# Variants of a minibinder against a DUF2267 domain-containing protein

The target was a DUF2267 domain-containing protein from Alphaproteobacteria.

Target sequence: MSELGVTALDHTVQETNIWLKAVEQRLGLASRQQAYNALRAVLHVLRDRMPMAVAVNFGVQLPMLIRGIYYEGWHHAATPTKDRHLEYFVDDIFRQLPPHFPVDPLRAARGIFEILWEKLDPGEFDKLMAHLPVPLRNLREPAT

Starting binder sequence: MTREEIVELFIKAGRKMLENGIEEDLAIEFMEILMRFVLASMPREELEELFRMTKERYKEVVREFRARQ

A model of the two together, with the target as the first chain:
Amino acid sequence: MSELGVTALDHTVQETNIWLKAVEQRLGLASRQQAYNALRAVLHVLRDRMPMAVAVNFGVQLPMLIRGIYYEGWHHAATPTKDRHLEYFVDDIFRQLPPHFPVDPLRAARGIFEILWEKLDPGEFDKLMAHLPVPLRNLREPAT
Amino acid sequence: MTREEIVELFIKAGRKMLENGIEEDLAIEFMEILMRFVLASMPREELEELFRMTKERYKEVVREFRARQ
Repeated sequence: MSELGVTALDHTVQETNIWLKAVEQRLGLASRQQAYNALRAVLHVLRDRMPMAVAVNFGVQLPMLIRGIYYEGWHHAATPTKDRHLEYFVDDIFRQLPPHFPVDPLRAARGIFEILWEKLDPGEFDKLMAHLPVPLRNLREPAT
Repeated sequence: MTREEIVELFIKAGRKMLENGIEEDLAIEFMEILMRFVLASMPREELEELFRMTKERYKEVVREFRARQ
């Protein structure tokens, strides 16, 4: 573990807290745990809908700990999922959220897409969205 | 680096998580993800032992943190 590794750990903890606070505030959630649950669920379902190369490259754009969360548990052989309908995207998010989650899956997805757009390079986010079916692309333009 | 030194690096990260309002169980999950990502080349058995050591040390850190609140 180098001096650079120590600095990277400190930095990614700070960045992760900023992201979780943003999710918590955007979705009106009560805890970092709930914010994490929403972020993980949306990122994993999004990851599974992209061609492998696109999904990997998107992960590179994320802060270190969030990137680790994004890659965790990835079942590469099933990527991308062939189902393009918005309702299945939303259903997959629902299945990955805890029981009785206080925000519905579509609202969670919209909030997370807003945060991704705000925090990532707009060009990188647009590249990601270009690989999604049109119904999913519309989620990146929130009513802000 | 020694095992103890590695554990202390992740404990420092976990302490910052507590200071930022991240609950103990979530901080433990995050430290595990970070260890797998940062120490990816380490044999699985060594990584599991480091994580076990880190979890045990972290419980003490959480007790101390709560006692000061």

All structures and binding effects here were predicted rather than measured, and experiments might show something different.

## The first helix, the loop and the second helix

The first candidate combined Phe10Met, Gly21Ser and Glu23Gly and was predicted to impair binding. In the binder's first helix, Met10 lay against target Leu9, as Phe10 had. In the following loop, Ser21 leaned more on target Arg32, while Gly23 gave up a faint contact with target Gln33. Binder Leu34 and Phe37 lost contact with target Met64 and Tyr71, respectively. No single swap could be blamed, and the starting design remained the current lead.

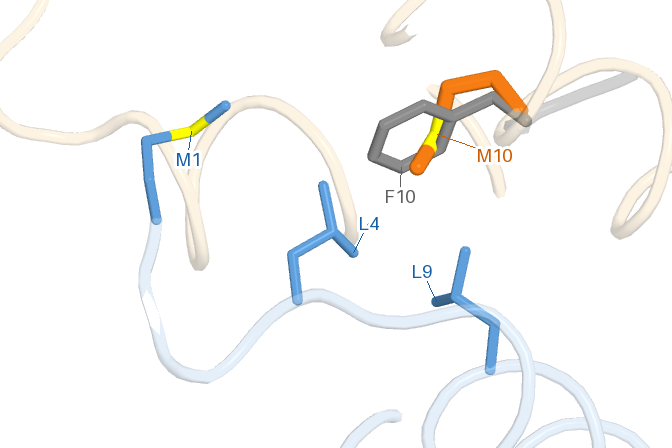
Phe10Met near target Met1, Leu4 and Leu9, with the old side chain gray, the new one orange and target residues blue. Throughout, dashed lines are the polar contacts of just the one model drawn; only those that persist from model to model count as bonds in the text.

Ile28Gly left predicted binding about the same. Neither residue at this second-helix position made lasting contact with the target. Binder Glu23 gained hydrogen bonds to the target backbone while binder Asn20 lost its bond to target Asn17, and the swap was set aside.

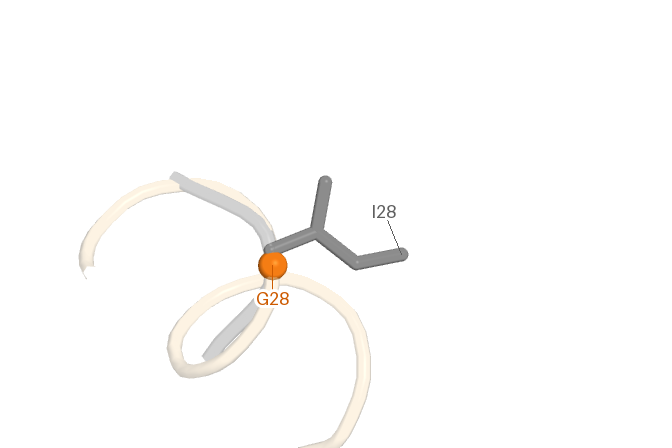
Ile28Gly, with no target residue close enough to draw.

Leu9Ala was predicted to improve binding and became the current lead. The first-helix leucine had rested on target Val6 and Leu9, whereas alanine only grazed them and target Met1. Meanwhile, binder Lys16 gained a salt bridge with target Asp10, and binder Ile22 met target Arg32. The smaller side chain may have let the helix settle more favorably.

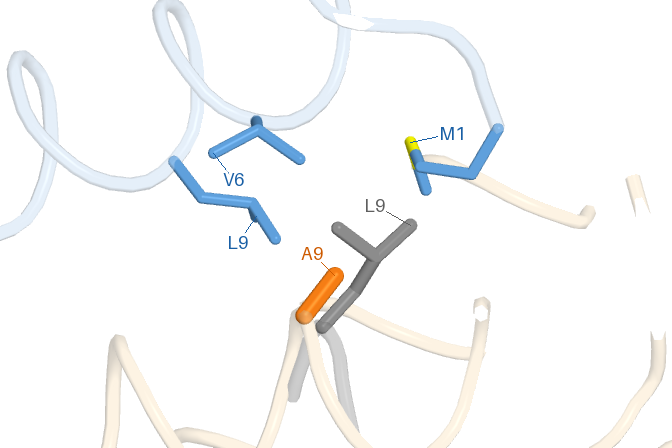
Leu9Ala beside target Met1, Val6 and Leu9.

Phe30Glu was predicted to impair binding severely. From the second helix, phenylalanine had nestled against target Leu20, Tyr36, Leu65 and Ile69. The candidate could not be placed reliably on the target, plausibly because burying a charge in this hydrophobic patch was too costly.

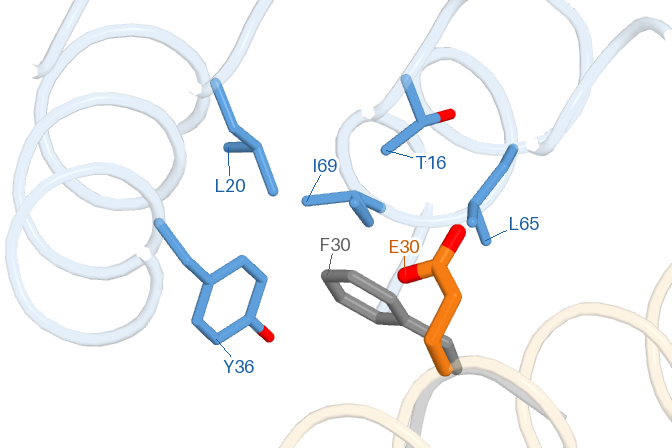
Phe30Glu overlaid on the earlier pose, with target Leu20, Tyr36, Leu65 and Ile69.

With Ala13Ile, predicted binding was impaired. Alanine in the first helix had only brushed target Leu9 and Val13, and isoleucine pressed against both. More contact did not help, suggesting that there was little room for a branched side chain.

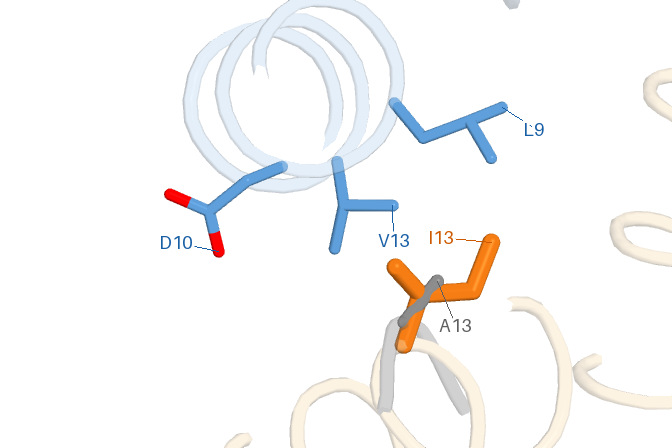
Ala13Ile beside target Leu9, Asp10 and Val13.

Lys12Arg made little difference to predicted binding and was not kept. This first-helix lysine had no persistent target partner, and arginine preserved its charge while only skimming target Val6.

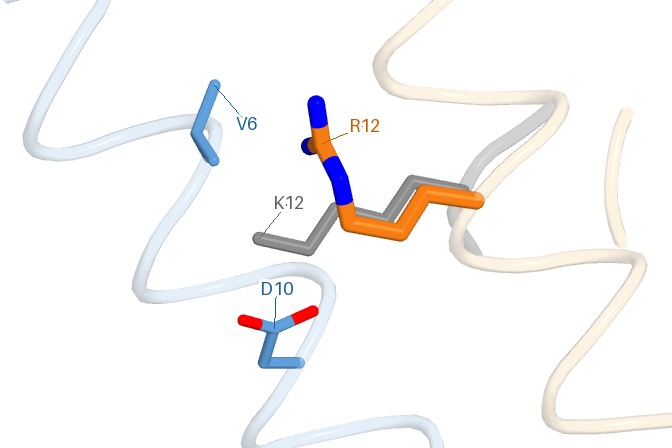
Lys12Arg near target Val6 and Asp10.

## Around target Tyr36 and Arg32

Glu29Ile was predicted to impair binding. The second-helix glutamate had both lain against target Tyr36 and hydrogen-bonded to it. Isoleucine, whose side chain cannot form such a bond, hardly reached the tyrosine, which probably accounted for the decline.

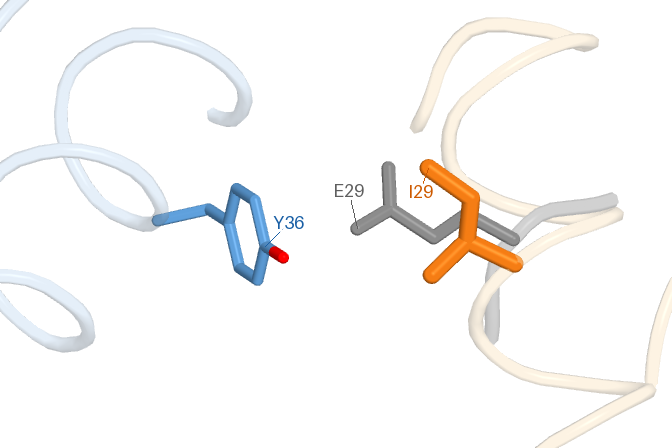
Glu29Ile beside target Tyr36.

Phe30Leu was predicted to improve binding and joined Leu9Ala in the current lead. Leucine kept the contacts with target Tyr36, Leu65 and Ile69 but no longer reached target Leu20. Binder Glu23 now lay against target Arg32 and hydrogen-bonded to the backbone of target Arg32 and Gln33. A smaller hydrophobic residue may have satisfied the patch while letting the loop approach.

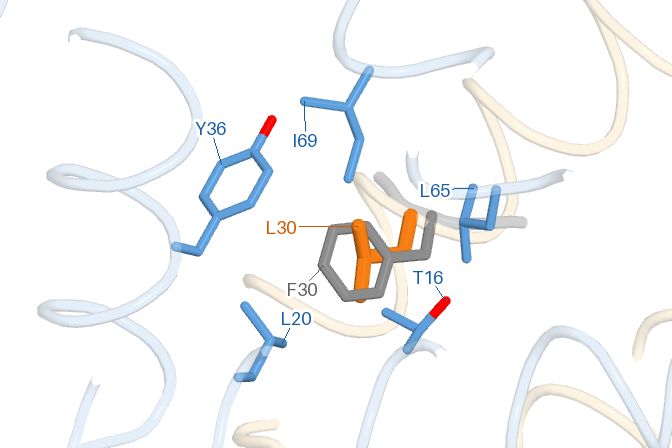
Phe30Leu among target Leu20, Tyr36, Leu65 and Ile69.

Together, Lys12Phe, Asn20Thr and Leu26Phe were predicted to impair binding greatly. Phe12 touched target Asp10 as well as Val6, which lysine contacted in the current lead. At the end of the first helix, Thr20 kept the hydrogen bonds to target Asn17 and Arg32 but lost the packing against Asn17. In the second helix, Phe26 added target Leu20 to leucine's partners, Arg32, Gln33 and Tyr36. However, binder Lys16 no longer rested on target Asp10, and binder Ile22 and Glu23 lost interactions with target Arg32. Added bulk may have displaced the loop, but the swaps' effects could not be separated.

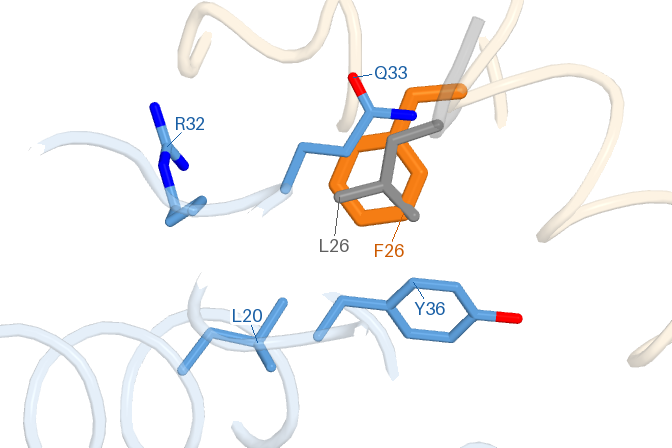
Leu26Phe among target Leu20, Arg32, Gln33 and Tyr36.

The Gly21Pro candidate was predicted to impair binding. The loop glycine had lightly touched target Arg32, and proline formed a backbone hydrogen bond to it. Despite this and other gains, binder Asn20 lost its own backbone bond to that arginine, and binder Ile22 slipped off it. Proline's rigid ring may have forced a less suitable loop shape.

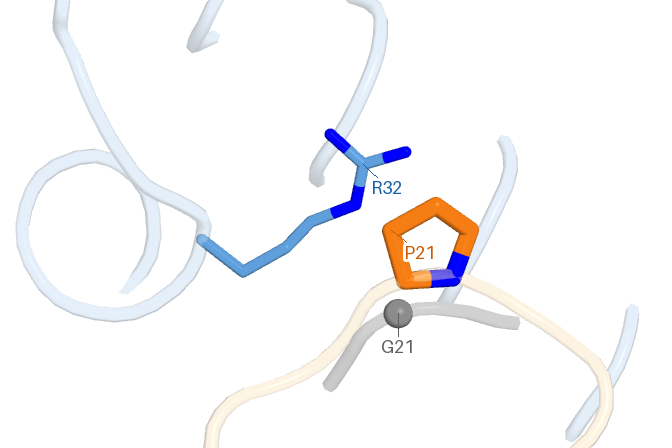
Gly21Pro beside target Arg32.

## The third helix and the target-facing helices

Predicted binding was essentially unchanged by Phe51Ile, so the current lead stood. Neither side chain at this third-helix position engaged the target. The contact of binder Ile22 with target Arg32 and the salt bridge from binder Arg36 to target Glu72 disappeared, suggesting that neither was essential.

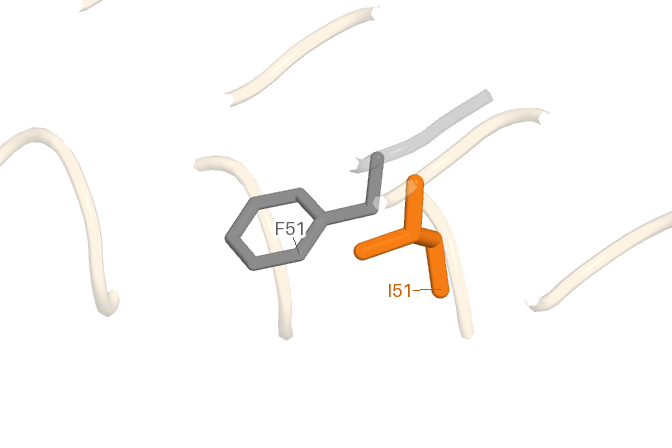
Phe51Ile, with no target residue near enough to show.

The combination of Leu30Arg, Ile33Leu and Phe37Asp was predicted to impair binding sharply. These second-helix positions had together covered target Tyr36, Met64, Leu65, Arg67, Gly68, Ile69 and Tyr71, and the candidate yielded no trustworthy bound arrangement. Placing charges against this mostly nonpolar surface was a likely cause, though no swap was isolated.

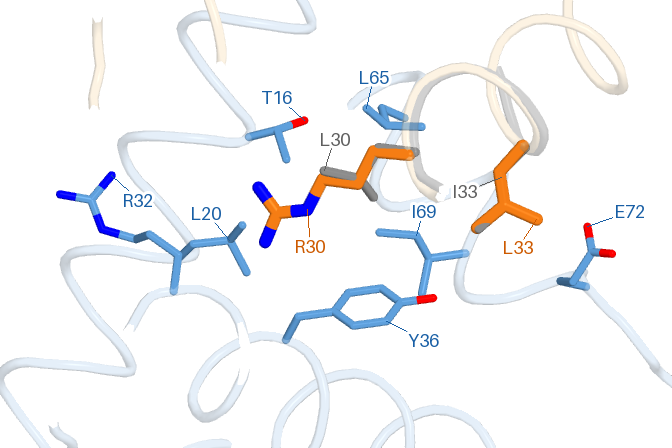
Leu30Arg and Ile33Leu overlaid on the earlier pose, with target Leu20, Tyr36, Leu65 and Ile69.

Glu29Trp impaired predicted binding. Like glutamate, tryptophan packed against and hydrogen-bonded to target Tyr36, and it also reached target Glu72. Other contacts appeared, but binder Leu34 lost target Met64 and binder Arg36 lost its salt bridge. Taken with the isoleucine result, this suggested a preference for a polar or acidic side chain, beyond the hydrogen bond alone.

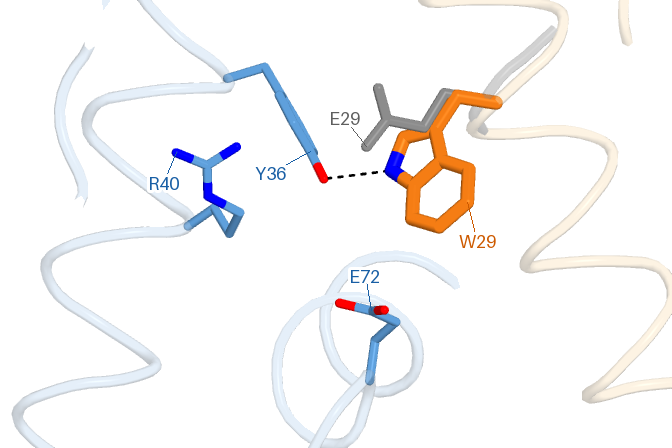
Glu29Trp near target Tyr36, Arg40 and Glu72.

Phe10Tyr was predicted to impair binding by a large margin. Phenylalanine had touched target Leu4 and Leu9, whereas tyrosine kept only Leu9. Binder Ile22 and Leu34 also parted from target Arg32 and Met64, respectively. The added hydroxyl may have been poorly tolerated in nonpolar surroundings, although the contacts did not fully explain so large an effect.

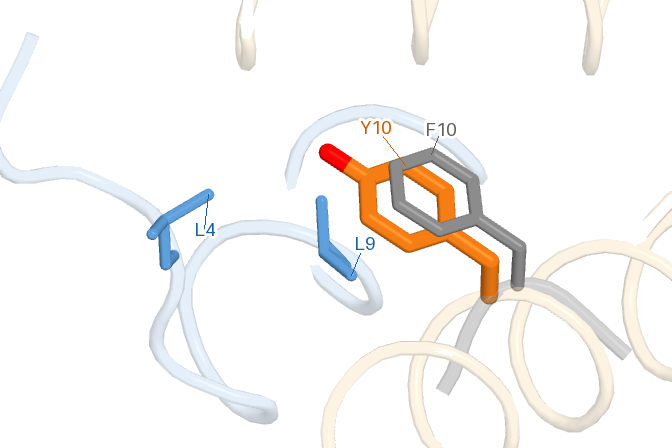
Phe10Tyr beside target Leu4 and Leu9.

## The ends of the first helix

A candidate carrying Asn20Leu, Ile28Gly and Phe51Ile was predicted to improve binding and became the current lead. Leu20 gave up asparagine's hydrogen bond to target Asn17 but still lay against it and kept the backbone bond to target Arg32. Binder Gly21 gained its own backbone bond to that arginine, while binder Ile22 left it and the binder's Arg36 salt bridge was lost. Positions 28 and 51 still made no lasting target contact, and each swap there had been neutral on an earlier lead. That pointed tentatively to Asn20Leu, which was never tried alone.

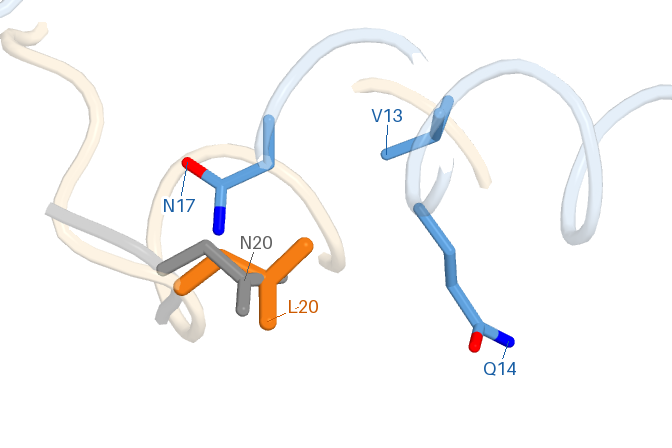
Asn20Leu beside target Val13, Gln14 and Asn17.

Met1Lys had no clear effect on predicted binding and was not adopted. The binder's first residue exchanged a contact with target Leu4 for one with target Met1, consistent with a tolerant chain end.

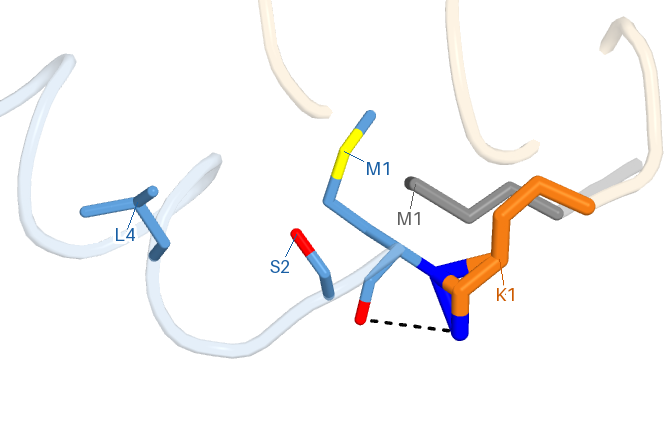
Met1Lys near target Met1, Ser2 and Leu4.

With Leu20Met, predicted binding stayed about level, and leucine was retained. Methionine preserved the interactions with target Asn17 and Arg32 and extended to target Val13 and Gln14, without evident benefit.

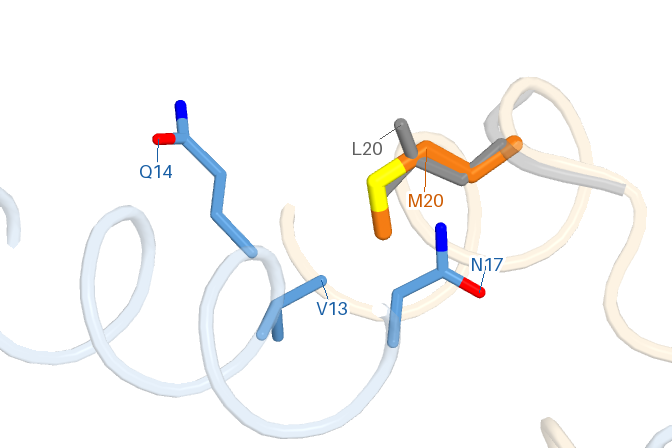
Leu20Met beside target Val13, Gln14 and Asn17.

## The whole interface

The best design carried Leu9Ala, Asn20Leu, Ile28Gly, Phe30Leu and Phe51Ile. It was predicted to bind far better than the start, with a confidently modelled interface.

Final binder sequence: MTREEIVEAFIKAGRKMLELGIEEDLAGELMEILMRFVLASMPREELEELIRMTKERYKEVVREFRARQ

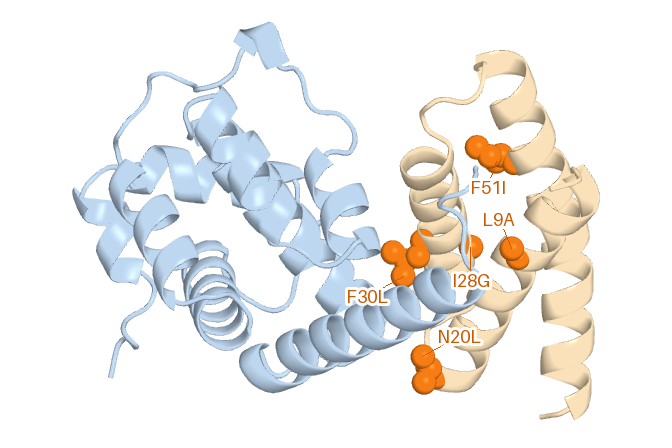
The final complex, with the target pale blue, the binder pale orange and side chains that differ from the start as orange spheres.

The predictions favored a hydrophobic face on the binder's second helix, with Leu26, Leu30, Ile33, Leu34 and Phe37 covering target Tyr36 and the surface from Met64 to Tyr71. At binder position 30, leucine did better than phenylalanine, and candidates with a charge there fared very poorly. Beside it, Glu29 was preferred to isoleucine or tryptophan as a partner for target Tyr36.

On the binder's first helix, they favored Phe10 against target Leu4 and Leu9, Lys16 paired with target Asp10, small alanines at binder positions 9 and 13, and leucine or methionine at 20. In the best design, the binder's backbone at 20 and 21 hydrogen-bonded to target Arg32, and binder Glu23 to the backbone of target Arg32 and Gln33. Binder positions 1, 12, 28 and 51 tolerated the single swaps tried. The changes to avoid in the binder, by these predictions, were charge on the hydrophobic face, tyrosine at 10, extra bulk at 9 or 13, and proline at 21.